# Minibinder mutations against a Clostridiaceae helix-turn-helix protein

The target is a helix-turn-helix protein from Clostridiaceae: MVLVANTNEFNKLKKELGLNYSQLAQKIGVSRTQLWRVLNQQCVPGEQFITGFKIAFPNCEFEKFFLLQTLQQSDTQSTA

The starting minibinder is: PLSPDDQKLVSTAADFIVQKVRENGPGTLEYHLREVAKMLGDDLPGVVAAVEREARRRVAEMLAQ

A model of the two together, with the target as the first chain:
């Protein structure tokens, strides 16, 4: 099982806080490209992303934003 | 001019759109372009324009085969 970002919850958070895409990436402490890959399930959220999220949004429920998903047999994902 | 990270973002997002069009058919191109523009928002209009141009180019190349 791997963690995947719940993109809808991230979009809701961005809208509720009035953040644009670049500001969300900055608050989490990741590049705009890394944010794209995580939010579109093109990579597993790494330690930098998860730690940055927890620091930036300590009152958000982690389990709403990160879902456990069963691994698919076709690919091995890696953090980049 | 786009920064190196924004160039990577353009290429990555364009590949994402191509994959979605391959999976869901060429009629879905405009839908996926709109969804990407919504995600990237108003603060990245140069990136959005570049993604759109590159995705259309790659989809046209895919369909020409």
């Amino acid at each position: 099982m791997v963690l995947v970002a719940n993109t809808n919850e991230f979009n809701k958070l961005k809208k509720e806080l009035g953040l644009n895409y670049s500001q969300l990436a900055q608050k989490i402490g990741v590049s705009r490209t890394q944010l794209w890959r995580v939010l579109n399930q093109q990579c597993v959220p790494g330690e930098q992303f998860i730690t940055g999220f927890k620091i930036a949004f300590p009152n958000c429920e982690f389990e709403k934003f990160f879902l456990l998903q069963t691994l698919q047999q076709s690919d091995t994902q890696s953090t980049a | 001019p786009l920064s190196p990270d924004d160039q990577k973002l353009v290429s990555t997002a364009a590949d994402f759109i191509v994959q979605k069009v391959r999976e869901n058919g060429p009629g879905t191109l405009e839908y996926h372009l709109r969804e990407v523009a919504k995600m990237l928002g108003d603060d990245l209009p140069g990136v959005v324009a570049a993604v759109e141009r590159e995705a259309r180019r790659r989809v046209a190349e895919m369909l020409a085969q």

All structures and outcomes here are computed predictions, untested by experiment.

## The first helix and the loop

Problem: Binder F16, in the first helix, rests against target W36, N40 and Q42. What's the verdict on F16G?

Solution: Favourable: predicted binding improves, and this mutant becomes the parent sequence. G16 only grazes Q42, but binder L9 gains contact with target R32, and binder T12 settles against target T33 and R37. Removing the ring may let the helix reseat, although binder D5 loses its hydrogen bonds to T33.

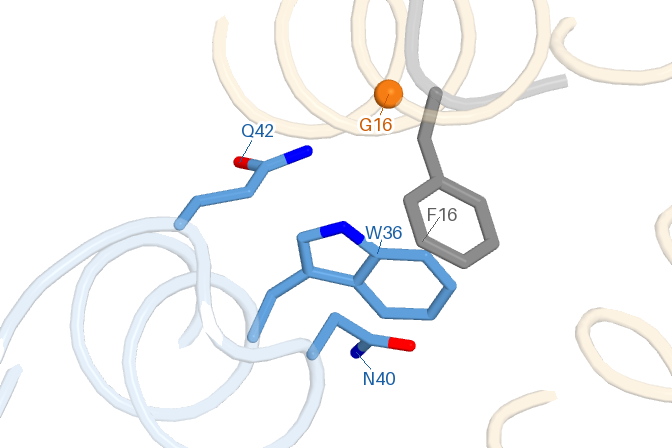
F16G, with the old side chain gray, the new residue orange and target W36, N40 and Q42 blue. Each close-up shows one of several predicted models, with close polar atoms joined by dashes; the text follows the consensus of the predictions, so the two can differ.

Problem: Binder L9 lies against target R32 and W36, while D43, in a binder loop, hydrogen-bonds to target N20 and S22. Does binding survive L9I/D43A intact?

Solution: No, predicted binding weakens sharply, and no reliable pose emerges. Alanine cannot make aspartate's side-chain hydrogen bonds, and isoleucine branches closer to the backbone than leucine, so either mutation could be responsible.

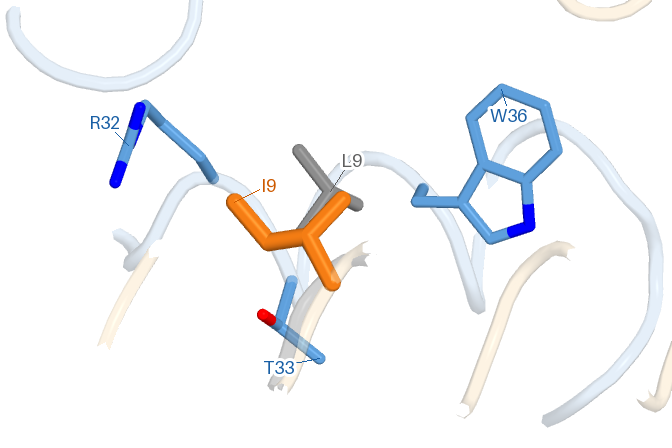
L9I overlaid on the parent's pose, with target R32, T33 and W36.

Problem: Beside binder D43 and its bonds to target N20 and S22, binder L44 brushes target Y21, S22 and R32. Is it true that D43F/L44A would leave binding unaffected?

Solution: No, predicted binding drops steeply. The mutant cannot be placed with confidence. An aromatic ring plausibly suits this polar patch poorly, though shortening L44 may also cost.

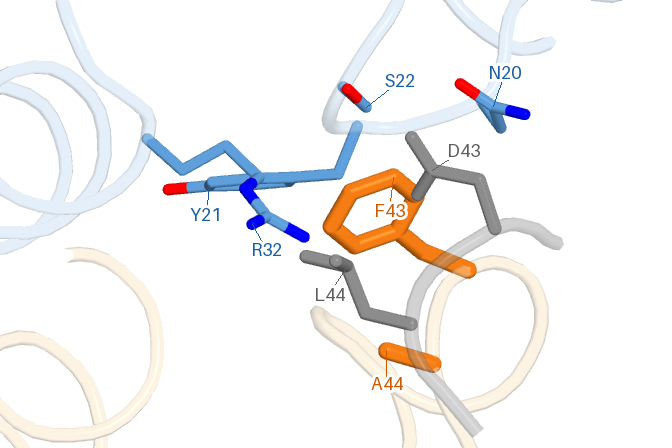
D43F/L44A, with target N20, Y21, S22 and R32.

## The second helix and the loop

Problem: Binder V36, in the second helix, touches target W36. If the parent sequence acquires V36F, which direction would binding move?

Solution: Far downward, the prediction says. F36 still meets the tryptophan, but binder L40 loses contact with it, and binder D42 loses a salt bridge to target K14. The rigid ring may disturb the packing around it.

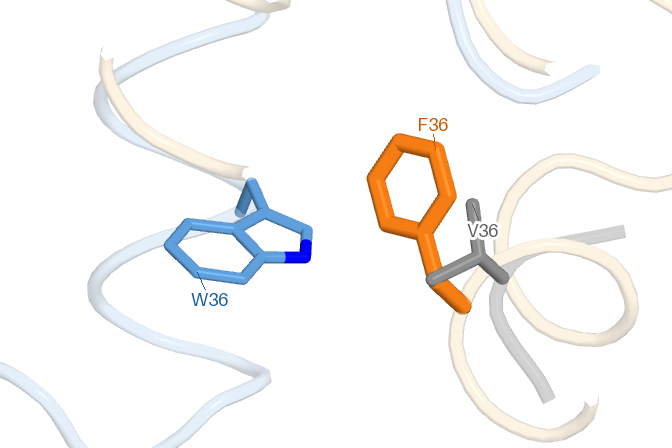
Binder V36F beside target W36.

Problem: Binder D43 hydrogen-bonds to target N20 and S22, including the S22 backbone. Does D43L alone hurt or help?

Solution: It hurts predicted binding badly, leaving no trustworthy pose. Leucine resembles aspartate in shape but lacks its carboxylate, which suggests that this site needs polarity or charge.

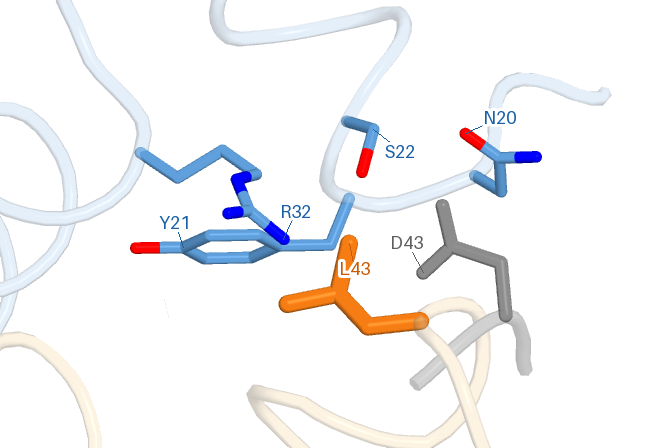
D43L overlaid on the parent's pose, with target N20, Y21, S22 and R32.

Problem: Binder K8 touches target T33, and binder V36 touches target W36. Is K8E/V36A an upgrade or a downgrade?

Solution: A predicted upgrade, and both mutations join the parent sequence. Both positions keep their partners. Binder M39 regains a backbone hydrogen bond to target K14, while binder D42 loses its salt bridge there. Glutamate may suit the nearby target arginines, or alanine may ease packing; their contributions cannot be separated.

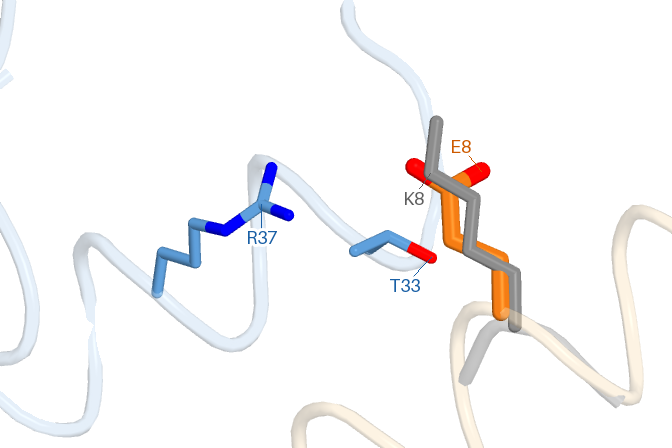
K8E, with target T33 and R37.

Problem: Binder E23 has no lasting target contact, and binder A36 sits against target W36. What's the verdict on E23L/A36G?

Solution: Neutral. Predicted binding is about unchanged, and neither mutation is kept. L23 stays out of contact and G36 only skims the tryptophan, but binder I17 now reaches that ring, perhaps compensating.

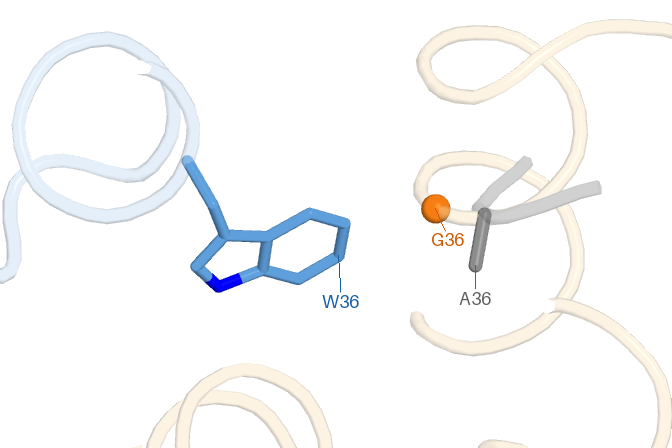
Binder A36G beside target W36.

Problem: Binder A36 contacts target W36, and binder D43 now rests against target N20. Does binding survive A36L/D43V intact?

Solution: No, modelled binding weakens greatly. L36 keeps the tryptophan contact, but V43 leaves N20 and merely brushes target R32, and binder M39 loses contacts with target K14 and L39. Given D43L, losing aspartate is the likelier cause, though L36 may contribute.

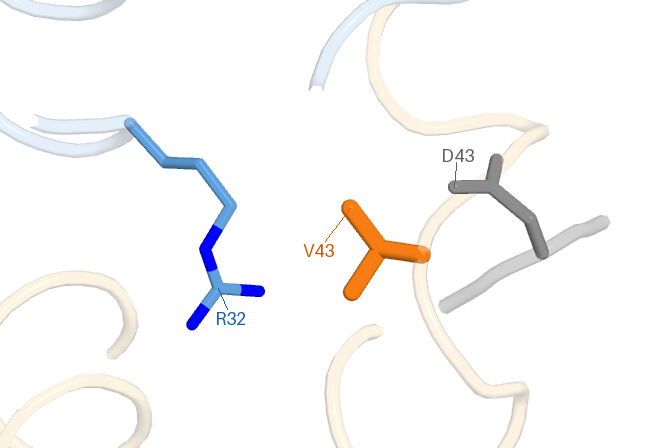
D43V near target R32, with the parent overlaid on the mutant's pose.

## The first helix along target R32 to Q42

Problem: Binder L9 contacts target R32 and W36 and has a backbone hydrogen bond with target T33; binder G16 grazes target Q42. Is it true that L9Y/G16E would leave binding unaffected?

Solution: No, computed binding falls sharply, and the pose becomes uncertain. Tyrosine may be too bulky for leucine's place, but the new charge at position 16 could also interfere.

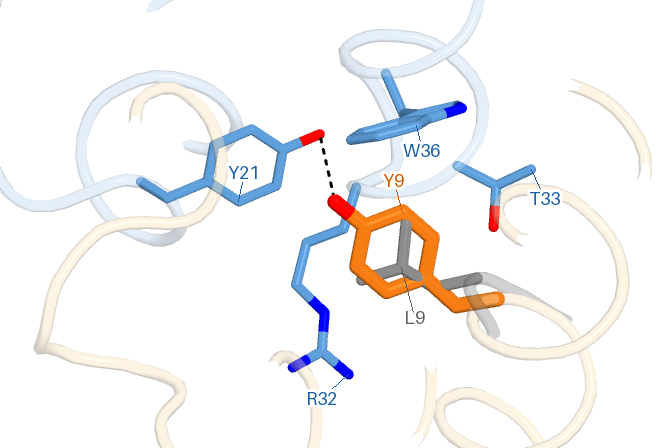
L9Y, with target Y21, R32, T33 and W36.

Problem: Binder D5 lightly touches target R32 and T33. Binder T12 lies against target T33 and R37, with a backbone hydrogen bond to target Q42. If the parent sequence acquires D5H/T12Y, which way would binding move?

Solution: Steeply downward, by prediction. H5 just reaches R32. Y12 keeps T33 and R37 but loses the Q42 bond, and binder L9 loses its bond to T33. The large ring may displace the helix, although an effect of D5H cannot be excluded.

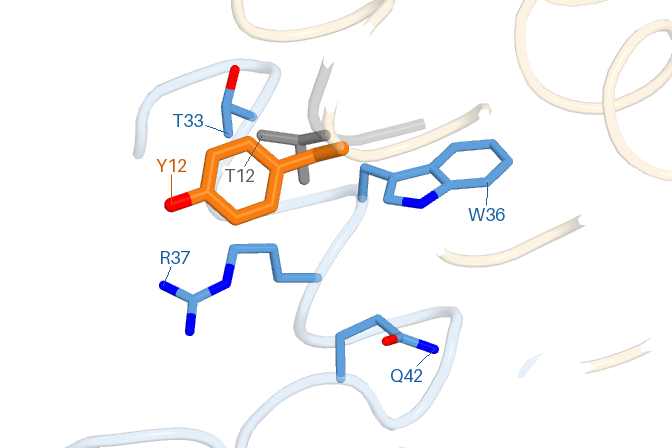
T12Y, with target T33, W36, R37 and Q42.

Problem: Binder G16 makes only glancing contact with target Q42. Does the reversion G16F hurt or help?

Solution: Neither, as modelled, so the parent sequence keeps glycine. F16 again meets target W36, N40 and Q42, and binder T12 gains a hydrogen bond to target R37. These contacts bring no clear gain, yet glycine's earlier advantage is gone, suggesting that it depends on the surrounding sequence.

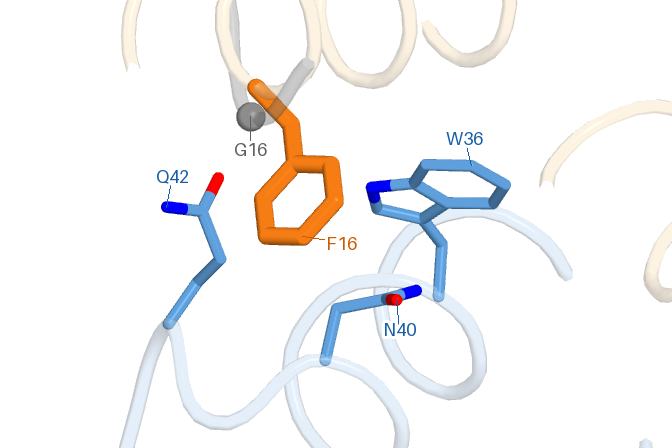
G16F, with target W36, N40 and Q42.

Problem: Binder E8 leans on target T33, and binder G16 skims target Q42. Is E8R/G16H an upgrade or a downgrade?

Solution: Neither; it is a predicted sideways move and is not kept. R8 loosens from T33, H16 reaches target W36, N40 and Q42, and binder T12 also meets W36. Both positions may be tolerant, or their effects may cancel.

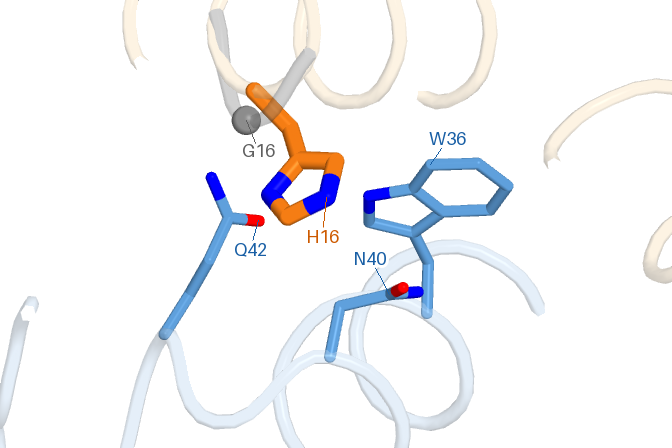
G16H, with target W36, N40 and Q42.

Problem: Binder V10 makes no stable target contact, while binder G16 just reaches target Q42. What's the verdict on V10A/G16F?

Solution: Favourable: predicted binding improves, and both mutations enter the parent sequence. F16 covers target W36, N40 and Q42, and binder L9 gains target Y21. Since G16F alone is neutral, V10A appears to make the difference, at least alongside F16. A10 has no steady target contact, so its effect is presumably indirect.

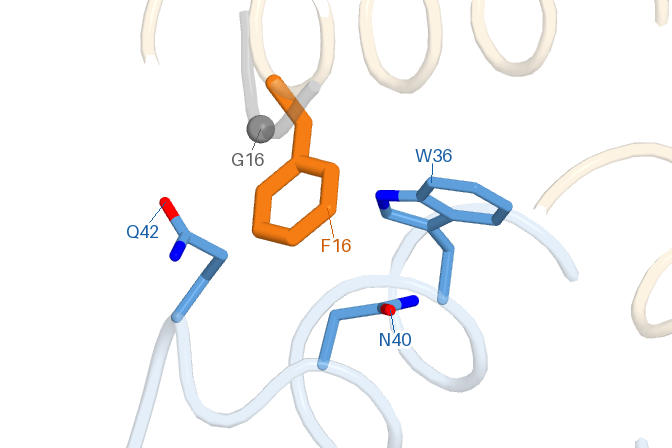
G16F beside target W36, N40 and Q42.

## Both helices around target W36

Problem: Binder K38 brushes target K14. Does binding survive K38E intact?

Solution: Yes, predicted binding is intact but no better, so K38 stays. E38 also only brushes K14, probably too loosely for opposite charges to matter.

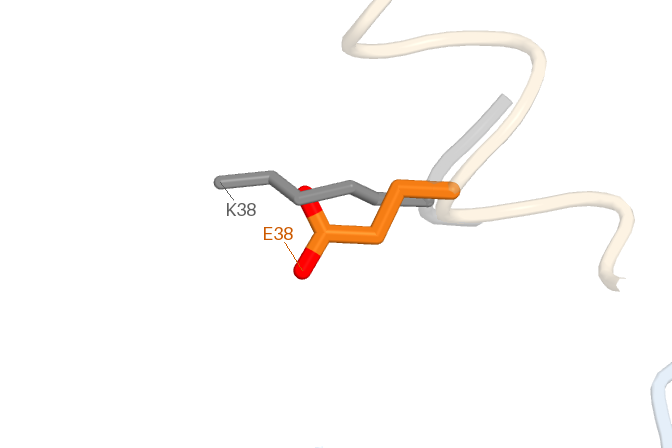
K38E, with no target residue near enough to show.

Problem: Binder A36 rests on target W36. Is it true that A36M would leave binding unaffected?

Solution: Yes, modelled binding is essentially unaffected, and alanine stays. M36 keeps the contact; binder D43 gains a hydrogen bond to target S22, while binder L9 loses target Y21. Flexible methionine may adapt where phenylalanine cannot.

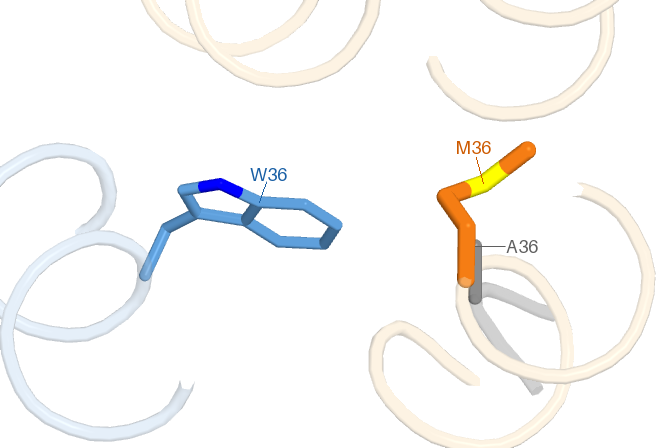
Binder A36M beside target W36.

Problem: Binder M39 nestles among target Y21, W36, L39 and N40, with a backbone hydrogen bond to target K14. Binder L40 also meets Y21 and W36. If the parent sequence acquires M39Y/L40F, where would binding go?

Solution: It is expected to go far downward. Yet both positions keep their partners, and Y39 adds contact with target T7 and a hydrogen bond to N40. The contacts do not explain the loss; crowding by the rings is one possibility.

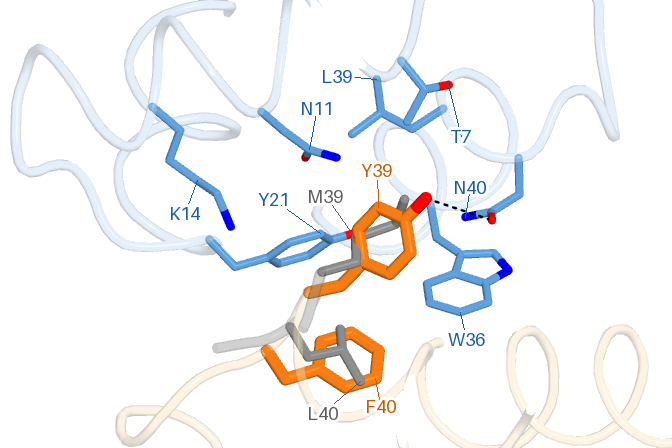
M39Y/L40F, with target T7, K14, Y21, W36, L39 and N40.

Problem: Binder E8 contacts target T33, and binder T12 contacts target T33 and R37. Is E8D/T12I an upgrade or a downgrade?

Solution: A predicted downgrade. The shorter D8 scarcely reaches T33, I12 adds target W36, and binder L9 loses its backbone hydrogen bond with T33. Either mutation might shift the helix enough to break that bond.

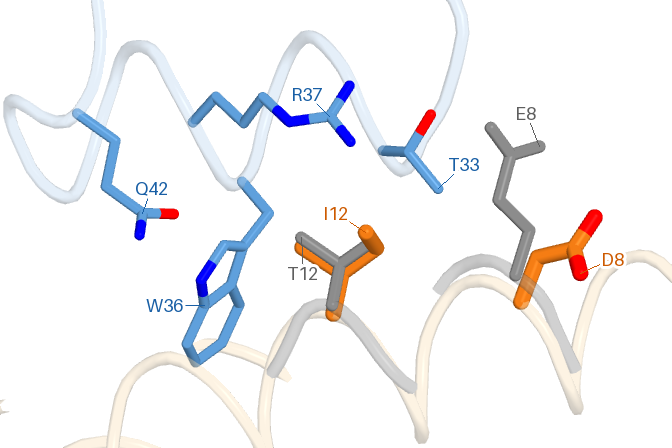
E8D/T12I, with target T33, W36, R37 and Q42.

## The whole interface

The best design carries K8E/V10A/V36A, with F16 restored. It is predicted to bind far better than the start, through a confidently modelled interface.

Its sequence is: PLSPDDQELASTAADFIVQKVRENGPGTLEYHLREAAKMLGDDLPGVVAAVEREARRRVAEMLAQ

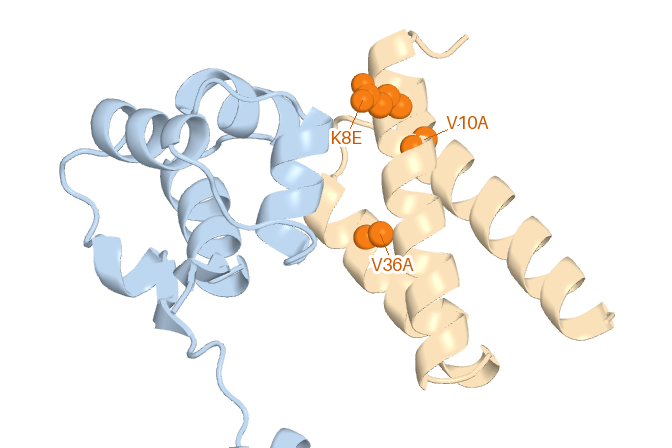
The final complex, with the target pale blue, the binder pale orange and side chains differing from the start as orange spheres.

The predictions favour a hydrophobic surface around target W36 and Y21, built from binder L9, A13, A36, M39 and L40. Position 36 accepts small or flexible side chains, while position 16 accepts glycine or phenylalanine depending on context. At the polar edges, the favoured design keeps binder D43 against target N20, binder T12 against target T33 and R37, and a salt bridge, never varied here, from binder D6 to target R32.

The clearest things to avoid in the binder are a nonpolar residue at 43 and phenylalanine at 36. Aromatic residues at 9, 12, 39 and 40 also look unfavourable, though that evidence comes only from paired mutations.